The target is Cupin: MKVNVDDISGTLVKDNETYVVFDNTTLNKLILSKTILYPEKSTTGHKHPGQEEIYHFVHGHGTIEVDALTQEVSPGSIVLINDGAFHRVHNVSSYENLVFVCIFDGKRDH

The starting antibody Fv, numbered sequentially along each chain: VH: DVQLQESGPSLVKPSQTLSLTCSVTGDSITSRRWSWIRKFPGNRLEYMGFVNDNGKANYNPSLKSRISITRDTSKNQYYLDLNSVTTEDTATYYCANLHGYYWGQGTLVTVSA VL: DIVLTQSPATLSVTPGNSVSLSCRASQSVFMLLHWYQQKSHESPRLLIKYGSVRASGIPSRFSGSGSGTDFTLSINSVETEDFGMYFCQQGLITPLTFGGGTKLEIK

Here is the predicted structure of the unmutated complex.
Amino acid sequence: MKVNVDDISGTLVKDNETYVVFDNTTLNKLILSKTILYPEKSTTGHKHPGQEEIYHFVHGHGTIEVDALTQEVSPGSIVLINDGAFHRVHNVSSYENLVFVCIFDGKRDH
Amino acid sequence: DVQLQESGPSLVKPSQTLSLTCSVTGDSITSRRWSWIRKFPGNRLEYMGFVNDNGKANYNPSLKSRISITRDTSKNQYYLDLNSVTTEDTATYYCANLHGYYWGQGTLVTVSA
Amino acid sequence: DIVLTQSPATLSVTPGNSVSLSCRASQSVFMLLHWYQQKSHESPRLLIKYGSVRASGIPSRFSGSGSGTDFTLSINSVETEDFGMYFCQQGLITPLTFGGGTKLEIK
């Protein structure tokens, strides 16, 4: 099955003043998620013991914190999140959304 | 039960400032992003700008030198000021939340000598 | 600016028939494409958000589809209260922009 990065749709799991999130749950062990993070907003920082994540940025500009390291992200950036690592995404733009795709193992807790 | 109501003059002379108020009830002005949108004769909609929940504004570049969107959290209101108006600014003006769930009823503002 | 092109400009239909309205974006909007209805002397009303998600309280005869740059609003079995203007709007990049609209009118 092929999906395109601008076509990832599925269950709308979040729709608030910070972001919108869609989860594609076609696979059994991995969730494919799309997040649209609004201008000047940030995700909630967390750790997910027992869970690894891949972030793939496809539109916009921002930063990501992974533990003590903060890095710039832009279209084409891929960030690997080790088991248990803290991570948080910031959209630094005042004018456009930050769009990224996440792949993670296990169940969405939030 | 969020409700929005526009208020202000219906007639403004050229070169003056058009000033409108949006009164918000049923929600705090700081919990959402709020916008101004106008509809010209001929059914064309133009997005004018918005104010973020932190109070910063974003403006349509075509209006940037003339537009100001501000808010007053104590009155739960936000405002549009459009400077140096011309007859081409004649339109129905709407306030709305940025996501477009809640709209005011609209107010027609005519710019004429 | 992202340009949204709606077609047709006017669509005449007999109540009970189904219609489709088109919106094409000048670049991908990553499903941040919304549809509004505006009847005479009323404010716009959100129908469909994110390309395909019906807003609260919207009848099931309205549906949205499409992706990337090409989006469709479908109305199954048009009712008399459905006549009016329909606009698409993109939410990806400021300035946020509207399409030029499609007028749905009685045949």
């Amino acid at each position: 099955m092929k999906v395109n990065v601008d076509d990832i749709s599925g269950t709308l799991v979040k729709d608030n003043e910070t972001y919108v999130v869609f989860d594609n749950t076609t696979l059994n062990k991995l969730i494919l998620s799309k997040t649209i993070l609004y201008p000047e907003k940030s995700t909630t920082g967390h750790k997910h013991p027992g869970q690894e994540e891949i972030y793939h940025f496809v539109h916009g500009h921002g930063t990501i914190e992974v533990d003590a390291l903060t890095q710039e992200v832009s279209p084409g950036s891929i960030v690997l999140i080790n088991d248990g690592a803290f991570h948080r995404v910031h959209n630094v733009s005042s004018y456009e959304n930050l769009v990224f795709v996440c792949i993670f193992d296990g169940k969405r807790d939030h | 039960d969020v409700q929005l109501q526009e208020s202000g003059p219906s007639l403004v002379k050229p070169s003056q400032t058009l000033s409108l108020t949006c009164s918000v009830t049923g929600d705090s002005i700081t919990s959402r992003r709020w916008s101004w949108i106008r509809k010209f004769p001929g059914n064309r909609l133009e997005y004018m700008g918005f104010v973020n929940d932190n109070g910063k504004a974003n403006y349509n570049p075509s209006l940037k030198s003339r537009i100001s969107i501000t808010r007053d959290t104590s009155k739960n209101q936000y405002y549009l000021d459009l400077n140096s108006v011309t007859t081409e600014d004649t339109a129905t003006y709407y306030c709305a939340n940025l996501h477009g769930y809640y709209w005011g009823q609209g107010t027609l503002v005519t710019v004429s000598a | 600016d992202i340009v949204l092109t709606q077609s047709p400009a006017t669509l005449s239909v007999t109540p009970g028939n189904s219609v489709s309205l088109s919106c094409r974006a000048s670049q991908s909007v990553f499903m941040l494409l919304h549809w509004y209805q505006q009847k005479s002397h009323e404010s716009p009303r959100l129908l469909i958000k994110y390309g395909s998600v019906r807003a609260s309280g919207i009848p099931s005869r309205f549906s949205g589809s499409g992706s990337g740059t090409d989006f469709t609003l479908s109305i199954n079995s048009v009712e008399t209260e459905d006549f009016g203007m329909y606009f698409c709007q993109q939410g990806l990049i400021t300035p946020l922009t509207f399409g030029g609209g499609t007028k749905l009118e009685i045949k």

All structures and effects on binding described here are computed, and none has been tested by experiment.

The first design carries light-chain F30L in CDR-L1, where the phenylalanine rests against target V5, D6, V58, H59 and V99. The mutation is predicted to lower binding. Leucine reaches only D6 and V99, which suggests that it is too small to cover this largely nonpolar patch. The starting design remains the current lead.

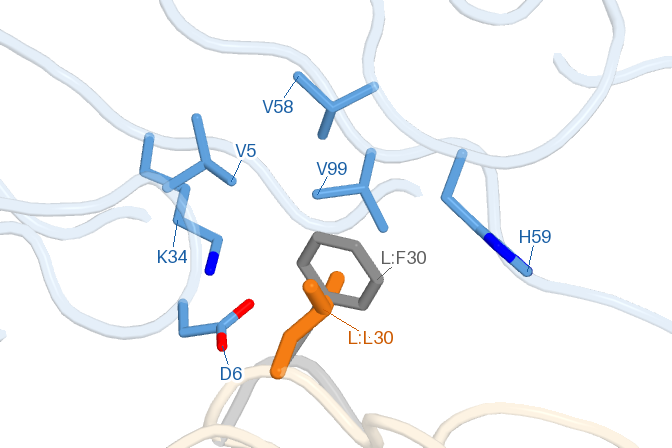
Light-chain F30L near target V5, D6, V58, H59 and V99, with the old side chain gray, the new one orange and target residues blue. In every panel, a dashed line is a polar contact in that particular model; the text follows the consensus of the predictions, so the two can differ.

Light-chain M31N replaces the neighboring methionine, which only grazes target D6 and K34. With it in place, predicted binding is stronger. Asparagine hydrogen-bonds to K34 and pairs its backbone with that of D6, so a short polar side chain probably helps anchor the loop. This design becomes the current lead.

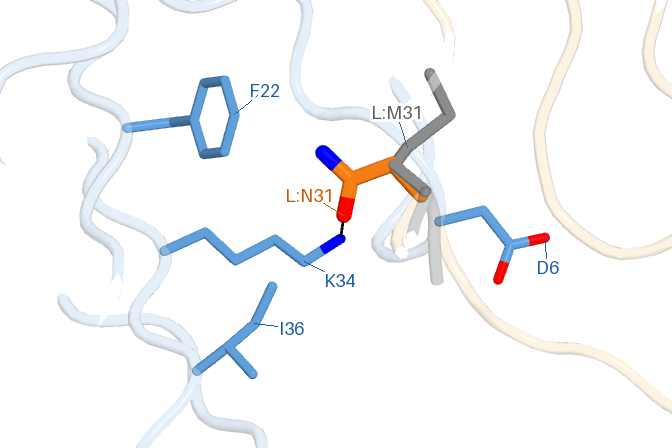
Light-chain M31N with target D6, F22, K34 and I36.

Heavy-chain R32H alters a CDR-H1 arginine that lies against target E17. The modeled complex suggests no real change in binding. The histidine hydrogen-bonds to E17, as does heavy-chain H99, perhaps making up for the arginine's contact. The mutation is not retained.

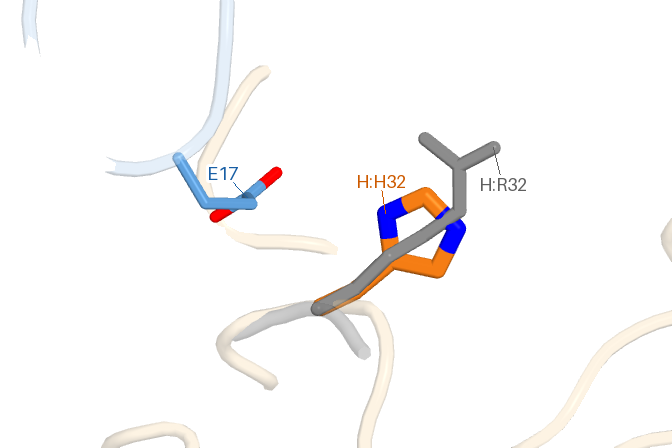
Heavy-chain R32H beside target E17.

In CDR-L3, light-chain T94H replaces a threonine that touches target Y95 and hydrogen-bonds to its backbone. Predicted engagement of the target improves. Histidine stays against Y95 without those bonds, while the heavy chain gains and loses contacts around target E17, Y38, E40 and S94. Ring-to-ring contact with Y95 may help, though these shifts leave the cause uncertain. T94H joins M31N in the current lead.

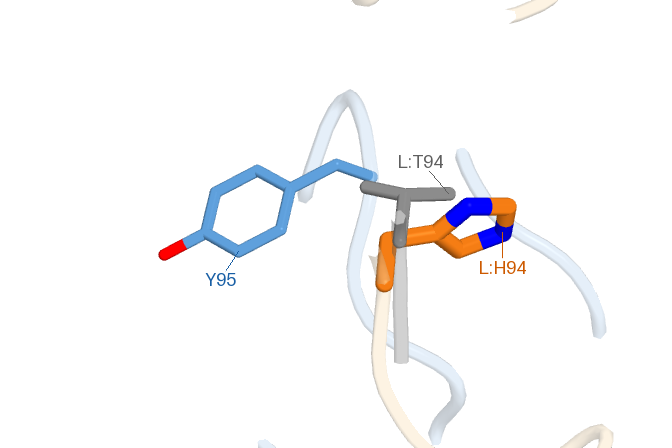
Light-chain T94H beside target Y95.

Light-chain F30L returns on this new background, where phenylalanine still spans target V5, D6, V58, H59 and V99. Here the mutation lowers predicted binding. Leucine again reaches only D6 and V99, and light-chain Y50 loses contact with target D15. The repeat supports a need for the larger ring, and F30 stays.

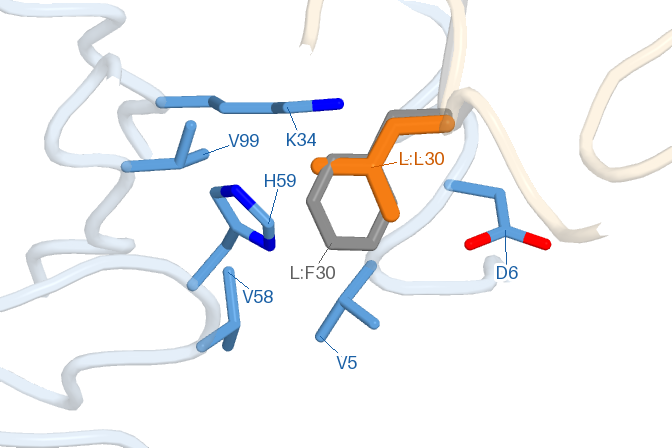
Light-chain F30L among target V5, D6, V58, H59 and V99.

Light-chain L32D/G91K changes a CDR-L1 leucine touching target I36 and a CDR-L3 glycine whose backbone bonds to target N97. With the pair in place, modeled binding is stronger than for the current lead. D32 adds a hydrogen bond to N97, K91 preserves the backbone bond, and light-chain Y50 takes up contact with I36 while leaving target D15. Firmer recognition of N97 is a plausible cause, but neither mutation can be credited alone. Both enter the current lead.

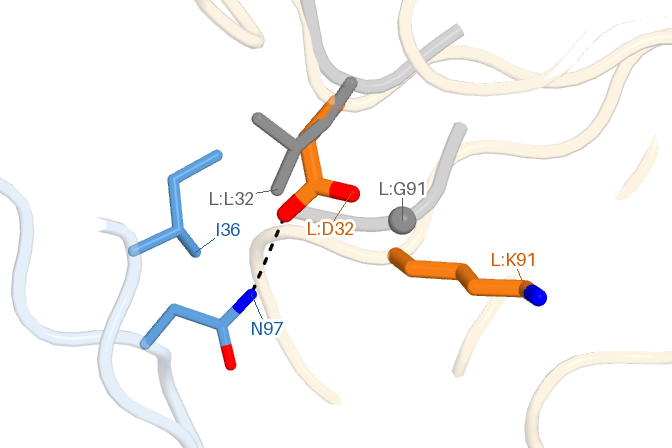
Light-chain L32D/G91K with target I36 and N97.

Light-chain N31R/Y50E replaces the asparagine bonded to target D6 and K34, along with a CDR-L2 tyrosine that lies over target V20, F22 and I36 and hydrogen-bonds to Y38. The model suggests that binding loosens greatly. R31 keeps the D6 backbone bond and forms a salt bridge with target D7, but loses K34. E50 retains only V20 and F22, placing a charge against nonpolar side chains. Either change could be costly, and both are dropped.

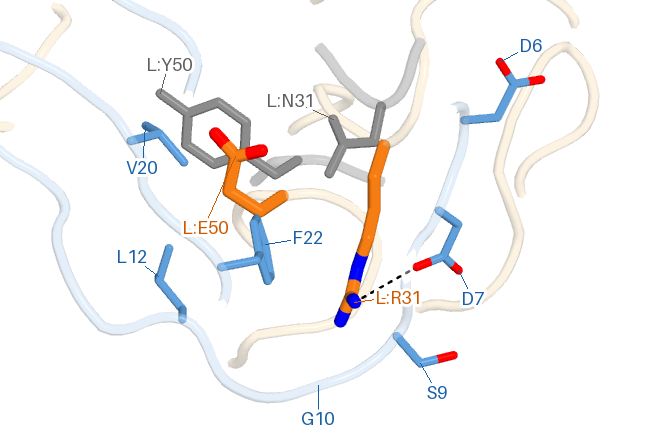
Light-chain N31R/Y50E near target D6, D7, V20 and F22.

The next design pairs light-chain Y50E, at that same tyrosine, with heavy-chain D53N, at a CDR-H2 aspartate salt-bridged to target K41. Predicted engagement is sharply reduced. N53 holds K41 by a hydrogen bond only, E50 again misses target I36 and Y38, and light-chain bonds to target N97 are lost. Y50E is the likely common cause of both large losses, although it is never tested alone. The current lead stands.

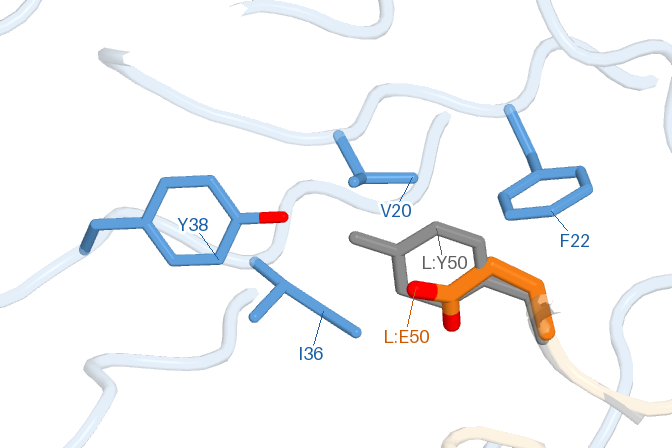
Light-chain Y50E with target V20, F22, I36 and Y38.

Heavy-chain Y101H changes a CDR-H3 tyrosine that hydrogen-bonds to target D15. Here predicted binding holds steady. The shorter histidine makes no lasting contact with the target, so that bond appears dispensable, perhaps because light-chain K49 already pairs with D15. The current lead keeps Y101.

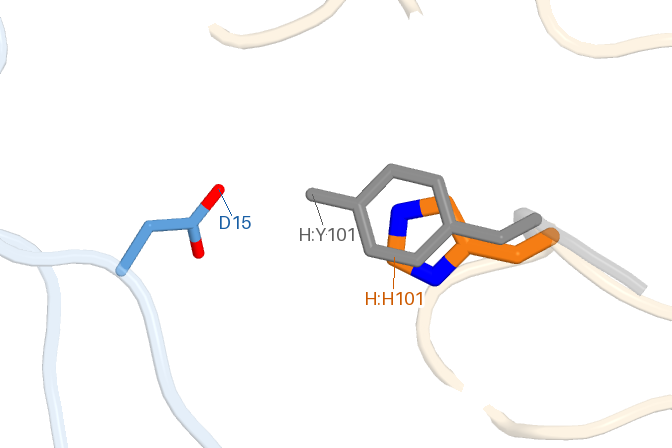
Heavy-chain Y101H near target D15.

Heavy-chain R33W comes with light-chain S28N. The arginine touches target Y38 and holds E17 by a salt bridge and a backbone hydrogen bond, while the serine bonds to target D6. With both mutations in place, predicted binding is about the same. W33 keeps the backbone bond and spreads across E17, Y38, P39 and K41, and N28 still bonds to D6. Broader packing may offset the lost salt bridge. Neither is carried forward.

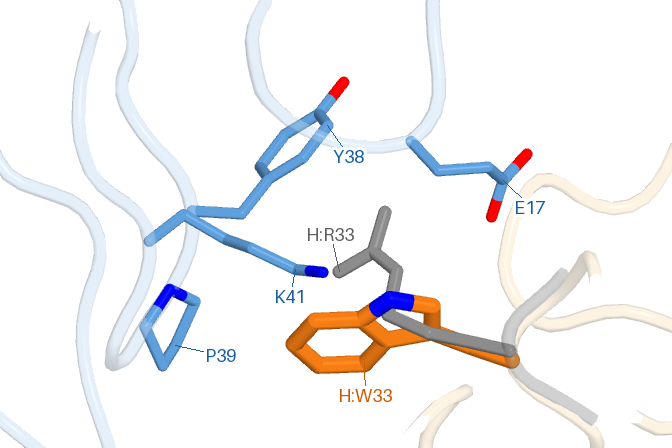
Heavy-chain R33W with target E17, Y38, P39 and K41.

Light-chain D32L/H94T restores two starting residues, replacing the aspartate bonded to target N97 and the histidine that now both touches target Y95 and pairs with its backbone. The modeled complex suggests looser binding. L32 returns to target I36 and gives up N97, while T94 regains its extra hydrogen bond to Y95. K91 evidently cannot sustain the earlier gains by itself, though the cost of each reversal is unresolved. D32 and H94 stay.

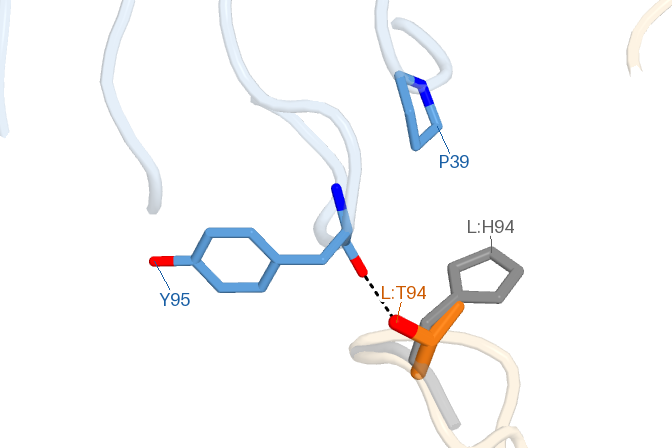
Light-chain H94T near target P39 and Y95.

Heavy-chain K56A, at a CDR-H2 lysine salt-bridged to target E40, is combined with light-chain N31P, at the asparagine bonded to target D6 and K34. Predicted engagement falls far below that of the current lead. A56 scarcely reaches E40. P31 touches target F22 and K34 but makes neither hydrogen bond, and light-chain F30 slips off target V5, V58 and H59. Proline has no backbone NH and may distort the loop, while the lost salt bridge could add to the cost. Both are set aside.

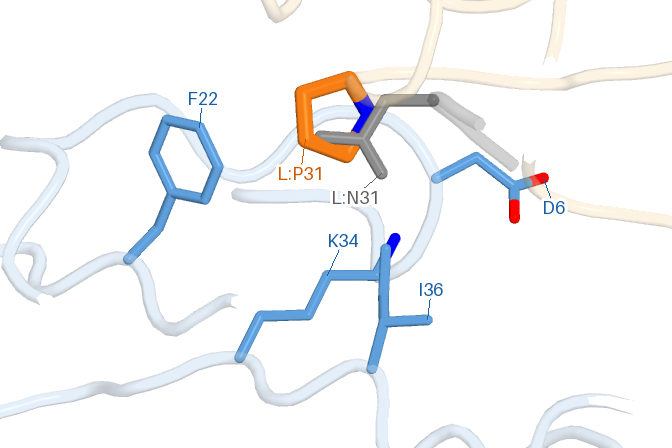
Light-chain N31P with target D6, F22, K34 and I36.

Light-chain N31Y changes that asparagine and its bonds to target D6 and K34 with no accompanying mutation. Here predicted binding drops steeply. Tyrosine lies against target D7, I8 and F22 and hydrogen-bonds to the backbone from D7 to S9, but both original bonds disappear. The new contacts apparently cannot replace the anchoring that asparagine provides, and N31 is kept.

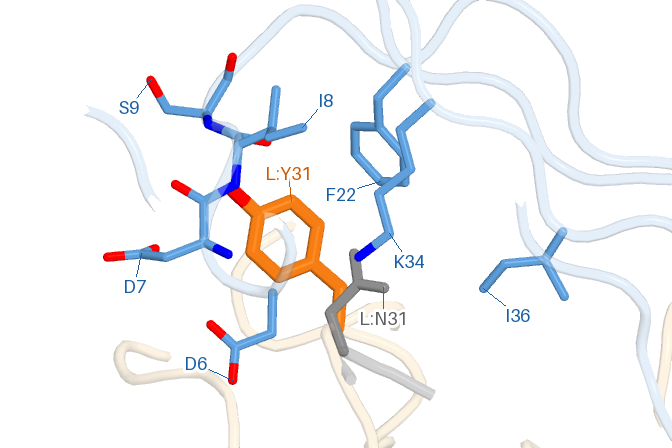
Light-chain N31Y near target D6, D7, I8, S9, F22 and K34.

Heavy-chain R33S and light-chain I93V shorten the arginine at target E17 and Y38 and a CDR-L3 isoleucine against target H59 and E96. With these in place, modeled binding matches that of the current lead. S33 keeps only the backbone bond to E17, and V93 touches target Y95 and E96. Since arginine, tryptophan and serine all make that backbone bond, it may matter more than the side chain at heavy-chain 33. The current lead is unchanged.

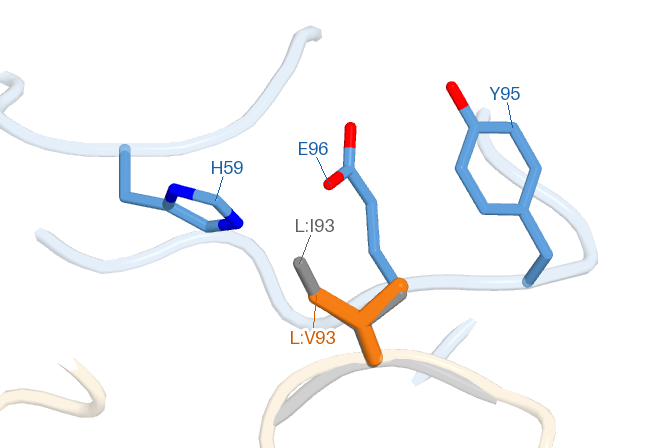
Light-chain I93V with target H59, Y95 and E96.

Light-chain S28T/N31V alters the serine bonded to target D6 and the asparagine bonded to D6 and K34. The model suggests that binding loosens. T28 only brushes D6, and V31 touches target D7 without hydrogen bonding. Losing these polar links probably accounts for the result, in line with the other replacements of N31, though S28T may share the cost. Neither is retained.

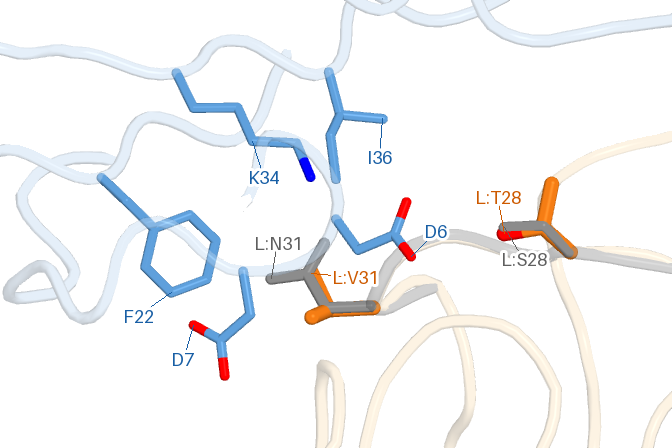
Light-chain S28T/N31V near target D6, D7 and K34.

Light-chain D32N removes the charge from the aspartate that hydrogen-bonds to target N97. Predicted engagement is comparable to that of the current lead. Asparagine keeps the bond and also touches target I36, suggesting that this position needs a hydrogen-bonding group more than a negative charge. D32 remains.

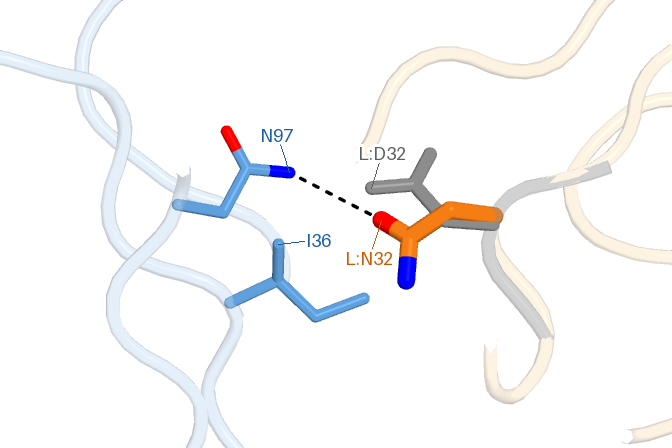
Light-chain D32N with target I36 and N97.

Light-chain F30Y/L92F changes the phenylalanine against target V5, D6, V58 and H59, and a CDR-L3 leucine that touches H59 and pairs with the backbone of target N97. Here the mutations lower predicted binding. Y30 trades V58 for target V99, and F92 spreads over H59, N97 and V99, while light-chain I93 loses H59 and E96. The added bulk may crowd this patch. The pair is dropped.

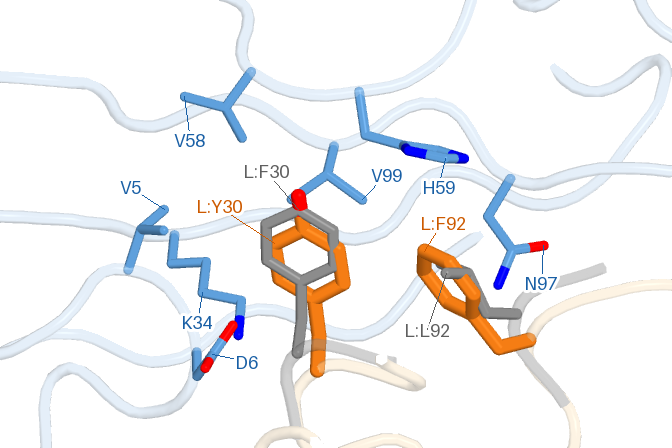
Light-chain F30Y/L92F near target V5, D6, V58, H59, N97 and V99.

Light-chain F30Y/L92V changes the same residues flanking target H59, with a smaller side chain at 92. With this pair in place, predicted binding is weaker than for the current lead. V92 preserves the leucine's contacts, while Y30 hydrogen-bonds to H59 and the backbone of target V58 but leaves V5. The tyrosine hydroxyl, common to both designs, may suit this patch poorly, although effects at 92 cannot be excluded. Neither mutation is kept.

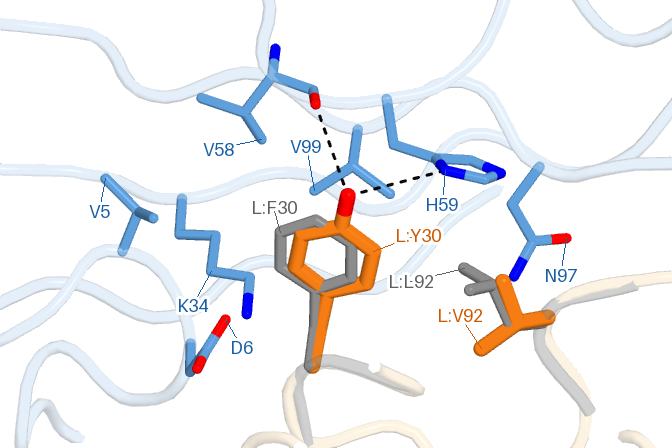
Light-chain F30Y/L92V among target V5, D6, V58, H59, N97 and V99.

The best design overall carries light-chain M31N/L32D/G91K/T94H. It has a confidently modeled interface and is predicted to bind far better than the starting antibody.

Its sequence: VH: DVQLQESGPSLVKPSQTLSLTCSVTGDSITSRRWSWIRKFPGNRLEYMGFVNDNGKANYNPSLKSRISITRDTSKNQYYLDLNSVTTEDTATYYCANLHGYYWGQGTLVTVSA VL: DIVLTQSPATLSVTPGNSVSLSCRASQSVFNDLHWYQQKSHESPRLLIKYGSVRASGIPSRFSGSGSGTDFTLSINSVETEDFGMYFCQQKLIHPLTFGGGTKLEIK

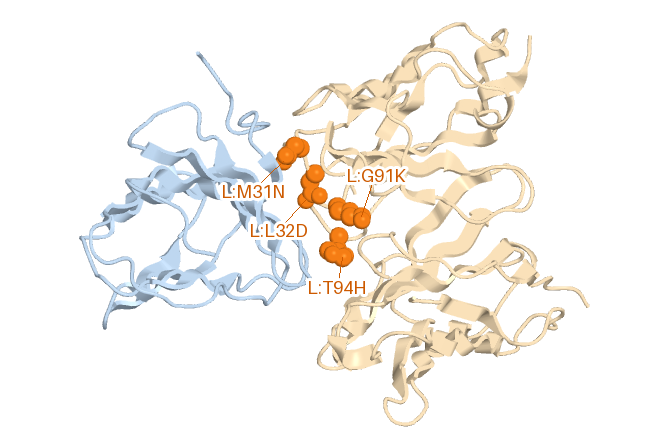
The whole final complex, with the target pale blue, the binder pale orange and the side chains that differ from the start as orange spheres.

Against this target, the predictions favor a light chain that sets aromatic rings beside short polar anchors. Phenylalanine at 30 covers target V5, V58 and H59, asparagine at 31 bonds to target D6 and K34, and tyrosine at 50 appears well suited to target V20, F22, I36 and Y38. Target N97 is best met by aspartate or asparagine at light-chain 32, modeled alongside K91 and the backbone bond from L92. Histidine is preferred to threonine at light-chain 94, against target Y95.

Heavy-chain 32, 33 and 101 and light-chain 93 tolerate the substitutions tried. The salt bridges from heavy-chain D53 and K56 to target K41 and E40 are prudent to keep, though their separate value is unknown. The predictions argue against leucine at light-chain 30 and against bulky or nonpolar residues at 31, and less directly against tyrosine at 30, glutamate at 50 and proline at 31. New contacts are not expected to strengthen binding when they displace the anchoring ones.